A histidine sits in a loop of today's target, an ASCH domain-containing protein, on a surface made largely of loops and dotted with positive charges. Facing it is a 63-residue minibinder. Every structure and every effect on binding we will see comes from computation, and none from measurement.

Here is the target: MTSPAGQQRPLRAFTVHQPYAWSIVHGTKNVENRTRNIAGQYRGLVAIHAGKTFDPTALDFVRDQGDHPPTEPALLRGHIIGVVELVDVTHHHPSSWALPDHLHLVLVNPRPLPTPLPYRGALGLWTPAADTAAAIHAQLRS

And here is the starting binder: SESEKIIKKFNFTEAVLQDLLYAAKEVDDVNELFRYLIKEFGDENSKKDLKYLAKFLFKEVNQ

The binder's second helix runs past the target's Thr35, His17 and Thr53. The loop after it meets the target's Lys52, Arg120 and Leu123, and the third helix reaches the target's Arg120, Leu123 and Arg36. Each variant makes one swap in the binder and is compared with the working design, the best we have at that point.

## Glu32→Trp

We begin in the binder's third helix, where Glu32 forms a salt bridge with the target's Arg120. Glu32→Trp is worth a look, because it is predicted to impair binding severely. No reliable pose emerges, so we can only infer that losing the charge, adding a bulky ring, or both, unsettles the interface.

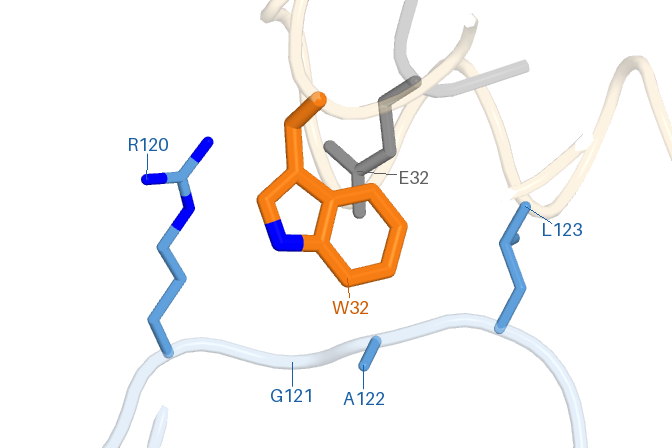
Glu32→Trp near the target's Arg120 and Leu123, with the old side chain gray, the new one orange and target residues blue. Only one of the repeated predictions is pictured each time, with dashes for its possible hydrogen bonds; only those that persist from model to model count as bonds in the text.

## Glu32→Leu

Now the same partner of the target's Arg120 becomes leucine. After Glu32→Leu, the binder shows a large predicted loss in affinity, again without a trustworthy pose. Leucine is close to glutamate in size, so bulk alone seems an unlikely explanation. Both replacements put a hydrophobic group where an acid faced arginine.

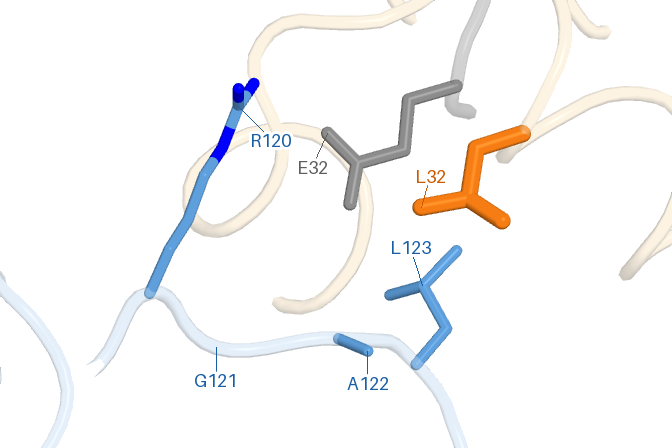
Glu32→Leu beside the target's loop from Arg120 to Leu123.

## Ala15→Gln

In the second helix, the binder's Ala15 just grazes the target's Thr35, Asp101 and His102. We make the swap Ala15→Gln, and the computed outcome is a steep decline in binding. The binder cannot be placed with confidence. Perhaps there is little room here for a longer side chain.

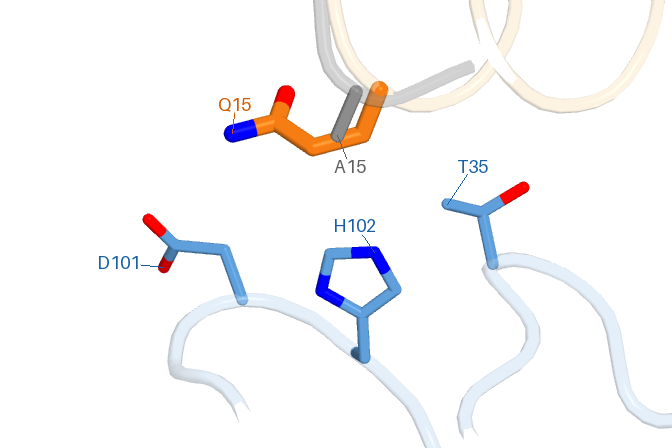
Ala15→Gln with the target's Thr35, Asp101 and His102.

## Phe41→Tyr

The binder's Phe41, in the third helix, rests against the target's Arg36. The Phe41→Tyr variant is predicted to be a much stronger binder, and it becomes the working design.

Tyrosine rests against the same arginine, while the binder's Ala23 eases away from the target's Leu123. The contacts don't explain the gain. A ring with a polar hydroxyl may suit this charged neighbor better, but no new hydrogen bond appears there.

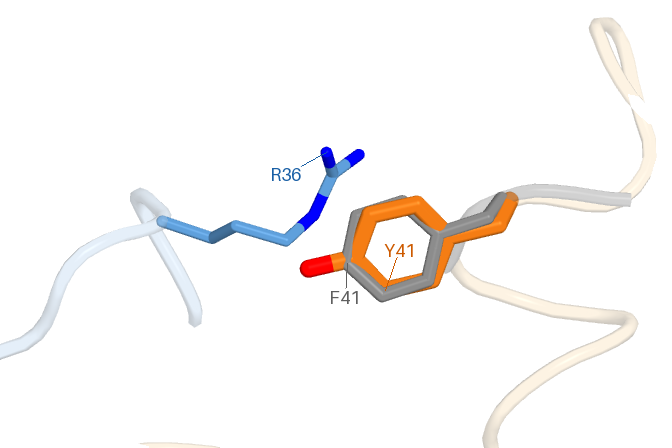
Phe41→Tyr next to the target's Arg36.

## Asp19→Trp

The binder's Asp19, in the second helix, lies against the target's Thr35 and hydrogen-bonds to both its side chain and its backbone. Asp19→Trp deserves a look, because it is predicted to impair binding.

The tryptophan leans on the target's Arg34 and Thr35, but the hydrogen bonds are gone, as is the salt bridge from the binder's Glu32 to the target's Arg120. Added surface apparently cannot replace well-placed polar bonds.

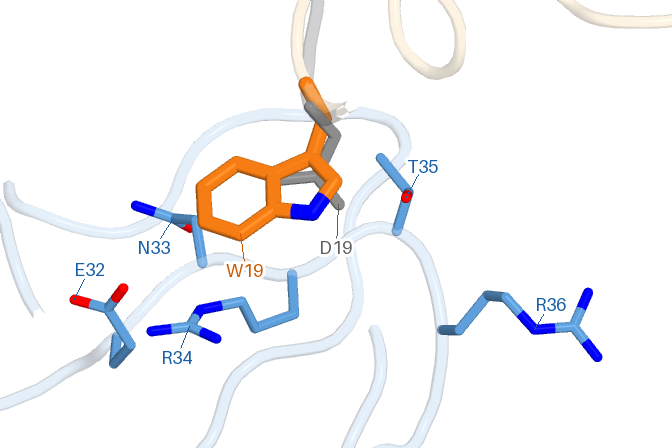
Asp19→Trp among target residues including Arg34 and Thr35.

## Ala15→Lys

We return to the binder's Ala15 and its light contact with the target's Thr35, Asp101 and His102. After Ala15→Lys, modelled affinity falls far below that of the working design.

Lysine does form a salt bridge with the target's Asp101, and the binder's Ala23 regains the target's Leu123. But the binder's Val16 leaves the target's Thr35, and its Tyr22 loses a backbone hydrogen bond to the target's His17. Together with the glutamine result, this suggests that a long side chain here disturbs how the helix sits.

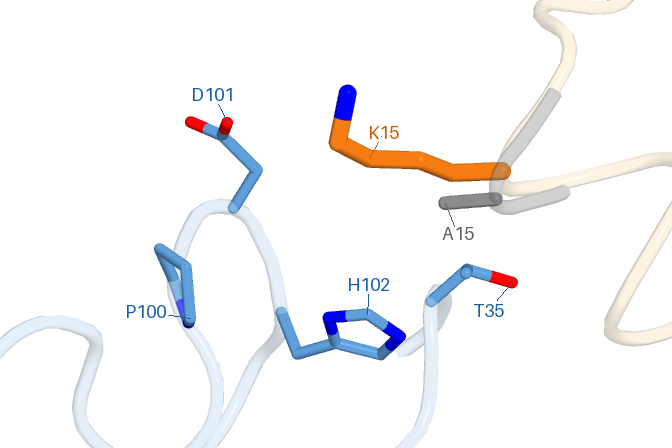
Ala15→Lys with the target's Thr35, Pro100, Asp101 and His102.

## Glu26→Ser

The binder's Glu26, at the end of the second helix, nestles against the target's Thr15, His17 and Gly51. In the starting complex it hydrogen-bonds to the target's His17 and Thr53 and to the backbone of Lys52 and Thr53. We make the swap Glu26→Ser, and the predicted outcome is a sharp decline, with no dependable pose. Serine is probably too short to reach that network, and it lacks the carboxylate that accepts the bonds.

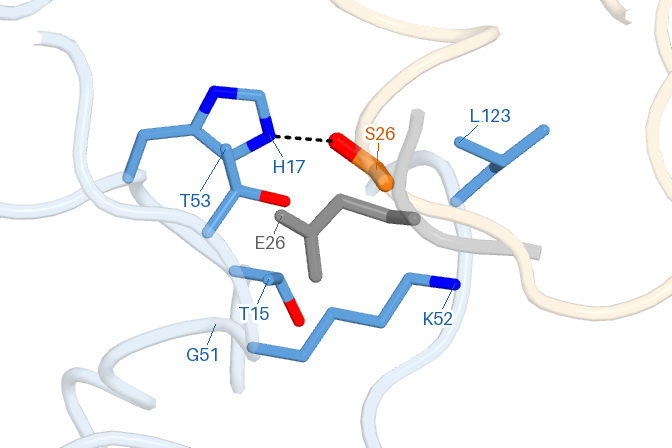
Glu26→Ser with the target's Thr15, His17, Gly51, Lys52 and Thr53.

## Tyr36→Asn

In the third helix, the binder's Tyr36 lies against the target's Leu123. The Tyr36→Asn variant is expected to be a far weaker binder than the working design.

Asparagine still touches that leucine and hydrogen-bonds to its backbone, and the binder's Ala23, Leu33 and Leu37 close in on it. Elsewhere, the binder's Val16, Lys25 and Val27 lose contacts with the target's Thr35, His17 and Lys52, respectively. The broad ring may be needed to keep the whole binder seated.

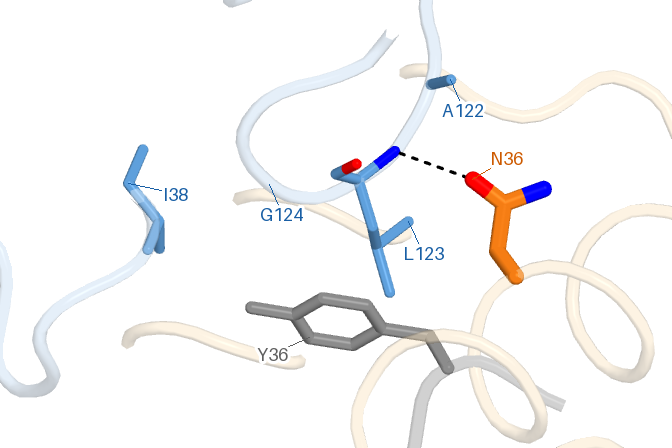
Tyr36→Asn near the target's Ile38, Ala122, Leu123 and Gly124.

## Glu40→Asp

Further along that helix, the binder's Glu40 lies against the target's Arg36, forms a salt bridge with it and hydrogen-bonds to it through its own backbone. Glu40→Asp is worth examining, because it is predicted to impair binding greatly.

Of these contacts only the backbone bond survives, although the binder's Ala23 regains the target's Leu123. The charge is unchanged, so the likely problem is reach: aspartate is one carbon shorter.

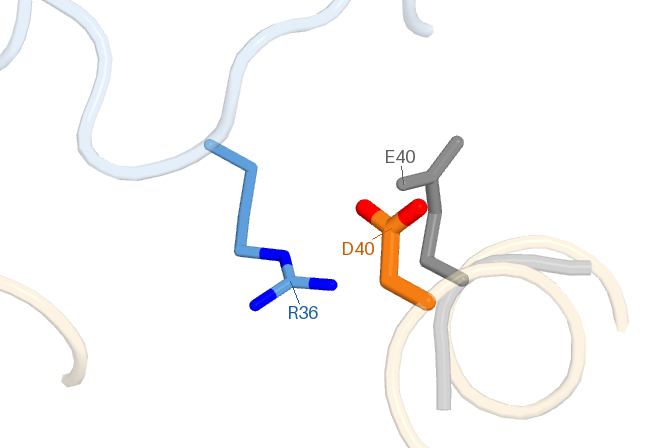
Glu40→Asp next to the target's Arg36.

## Asp19→Arg

Next we reverse the charge of the binder's Asp19, the hydrogen-bonding partner of the target's Thr35. After Asp19→Arg, the binder shows a large computed loss in affinity and has no credible pose. Like tryptophan, arginine is bulky and cannot accept hydrogen bonds as aspartate does. The target's nearby Arg34 and Arg36 may also repel it.

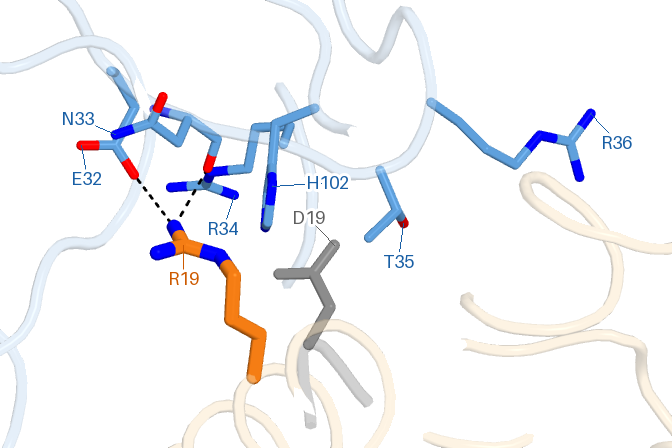
Asp19→Arg beside the target's Arg34, Thr35 and Arg36.

## Val27→Met

In the loop between the helices, the binder's Val27 touches the target's Leu123, while its backbone hydrogen-bonds to the target's Lys52. The swap is Val27→Met, and the modelled outcome is a major decline. The pose is too uncertain to read. Methionine is hydrophobic too, so its longer, unbranched shape may be the trouble.

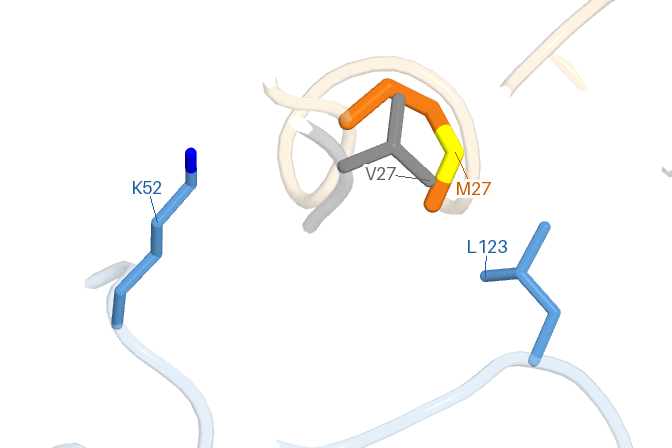
Val27→Met with the target's Lys52 and Leu123.

## Val27→Ser

Now we shrink the binder's Val27, still between the target's Lys52 and Leu123. The Val27→Ser variant is predicted to bind far more weakly than the working design.

The backbone bond to Lys52 remains, but serine no longer touches Leu123, although the binder's Ala23 now does. A small polar group seems a poor substitute for valine's methyls.

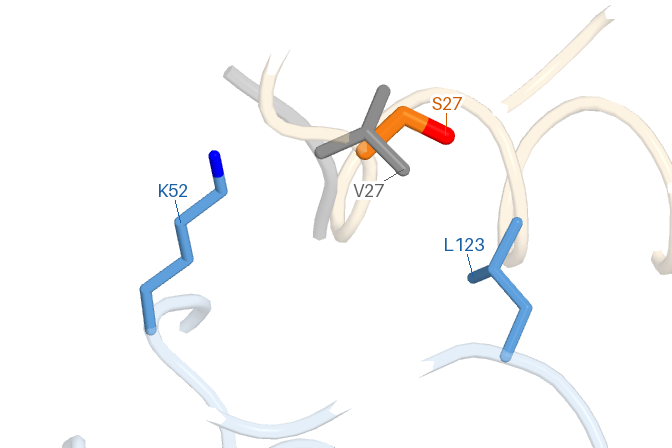
Val27→Ser with the target's Lys52 and Leu123.

## Lys25→Glu

Back in the second helix, the binder's Lys25 lies along the target's His17 and Thr53. Lys25→Glu merits a look, because it is predicted to impair binding. Glutamate keeps the contact with His17 but loses Thr53. The shorter chain may be responsible, though this swap cannot separate length from charge.

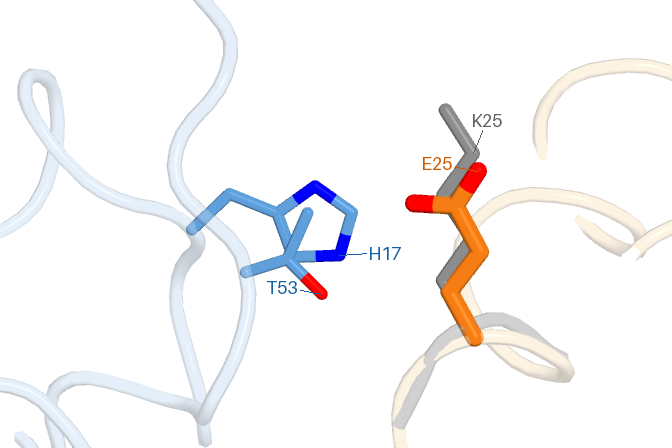
Lys25→Glu with the target's His17 and Thr53.

## Val27→Gln

Here we put an amide on the binder's position 27, where valine meets the target's Leu123 and bonds through its backbone to the target's Lys52. After Val27→Gln, predicted affinity drops far below that of the working design.

Glutamine reaches Leu123, but the bond to Lys52 is lost, and the binder's Glu40 no longer lies against the target's Arg36. Taken together, the swaps here suggest that a compact, branched hydrophobe best maintains the leucine contact and the loop's shape at once.

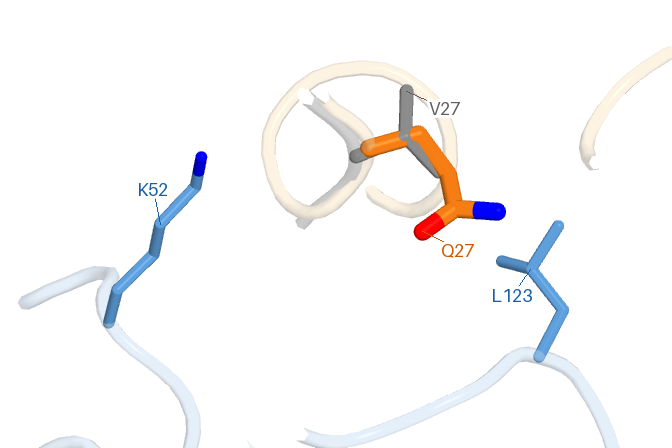
Val27→Gln with the target's Lys52 and Leu123.

## Ala23→Ser

In the working design, Ala23 of the second helix only brushes the target's Leu123. We make the swap Ala23→Ser, and the predicted outcome is an improvement in binding. It joins Tyr41 in the working design.

Serine, too, only brushes the leucine. What is new is next door, where the binder's Tyr22 gains a hydrogen bond to the target's His17. The benefit may be indirect, through a subtle adjustment of the helix.

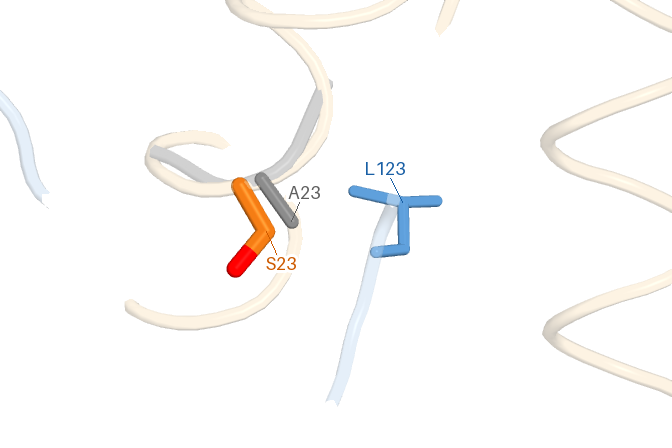
Ala23→Ser near the target's Leu123.

## Leu33→Phe

The binder's Leu33, in the third helix, also makes only glancing contact with the target's Leu123. The Leu33→Phe variant is computed to be a weaker binder than the working design.

The ring does settle against Leu123, but the binder's Tyr22 loses its new hydrogen bond to the target's His17 and lets go of the target's Asp55. Extra bulk here plausibly nudges the neighboring helix.

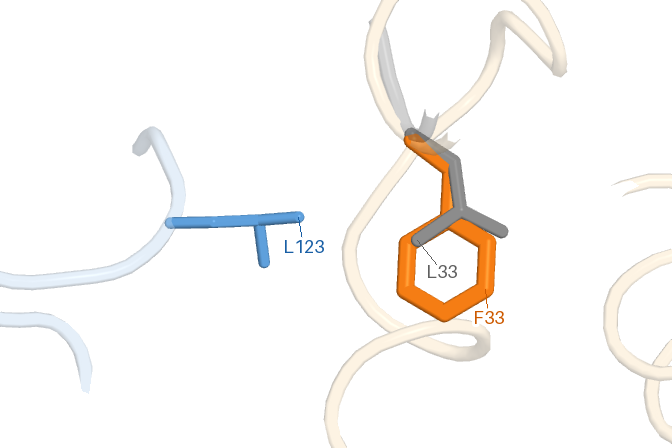
Leu33→Phe near the target's Leu123.

## Tyr36→Ile

We revisit the binder's Tyr36, whose ring lies against the target's Leu123. Tyr36→Ile is worth a look, because it is predicted to impair binding heavily.

Isoleucine keeps the leucine contact, but the pose shifts. The binder's Asp19 abandons the target's Thr35 for a salt bridge with the target's Arg36, and the backbone of the binder's Ala15 bonds to Thr35 instead. As with asparagine, touching Leu123 seems insufficient without tyrosine's size and shape.

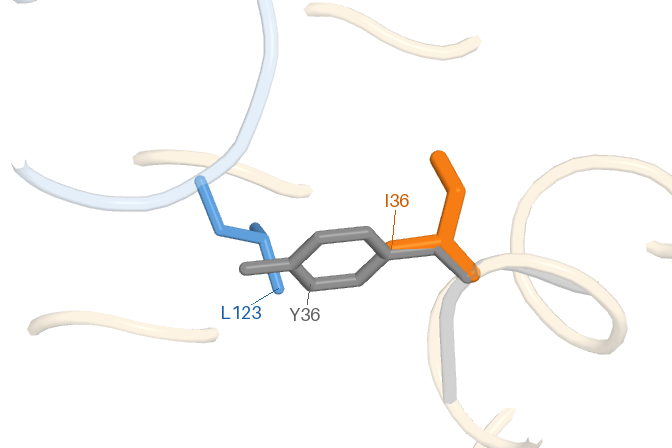
Tyr36→Ile near the target's Leu123, with the old binder laid onto the new pose.

## What this target wants

The best design carries Ala23→Ser/Phe41→Tyr. It is predicted to bind far better than the starting binder, with a confidently modelled interface.

Here is its sequence: SESEKIIKKFNFTEAVLQDLLYSAKEVDDVNELFRYLIKEYGDENSKKDLKYLAKFLFKEVNQ

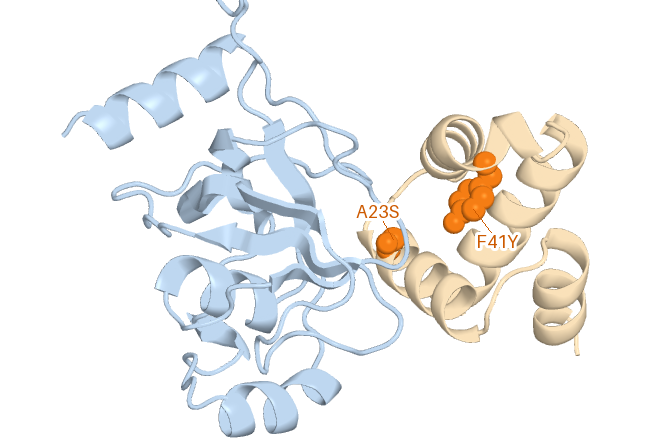
The whole final complex, with the target pale blue, the binder pale orange and the side chains that differ from the start as orange spheres.

The predictions favor acids of the proper length: the binder's Asp19 at the target's Thr35, its Glu26 at the backbone of the target's Lys52 and Thr53, and its Glu40 at the target's Arg36. They also prefer Glu32 to hydrophobic replacements, although its salt bridge is absent from the final model. There, the binder's Asp28, never varied, pairs with the target's Lys52 and Arg120.

Against the target's Leu123, the predictions favor a compact valine at binder position 27 and an aromatic ring at 36. The target's His17 is met by the binder's Tyr22 and Lys25, and its Arg36 does better with tyrosine than phenylalanine at binder position 41. Small residues suit binder positions 15 and 23, with serine preferred to alanine at 23.

What they discourage is shortening the glutamates, adding bulk at binder positions 15, 19 or 33, and winning a new local contact at the expense of the hydrogen bonds that seat the second helix and its loop.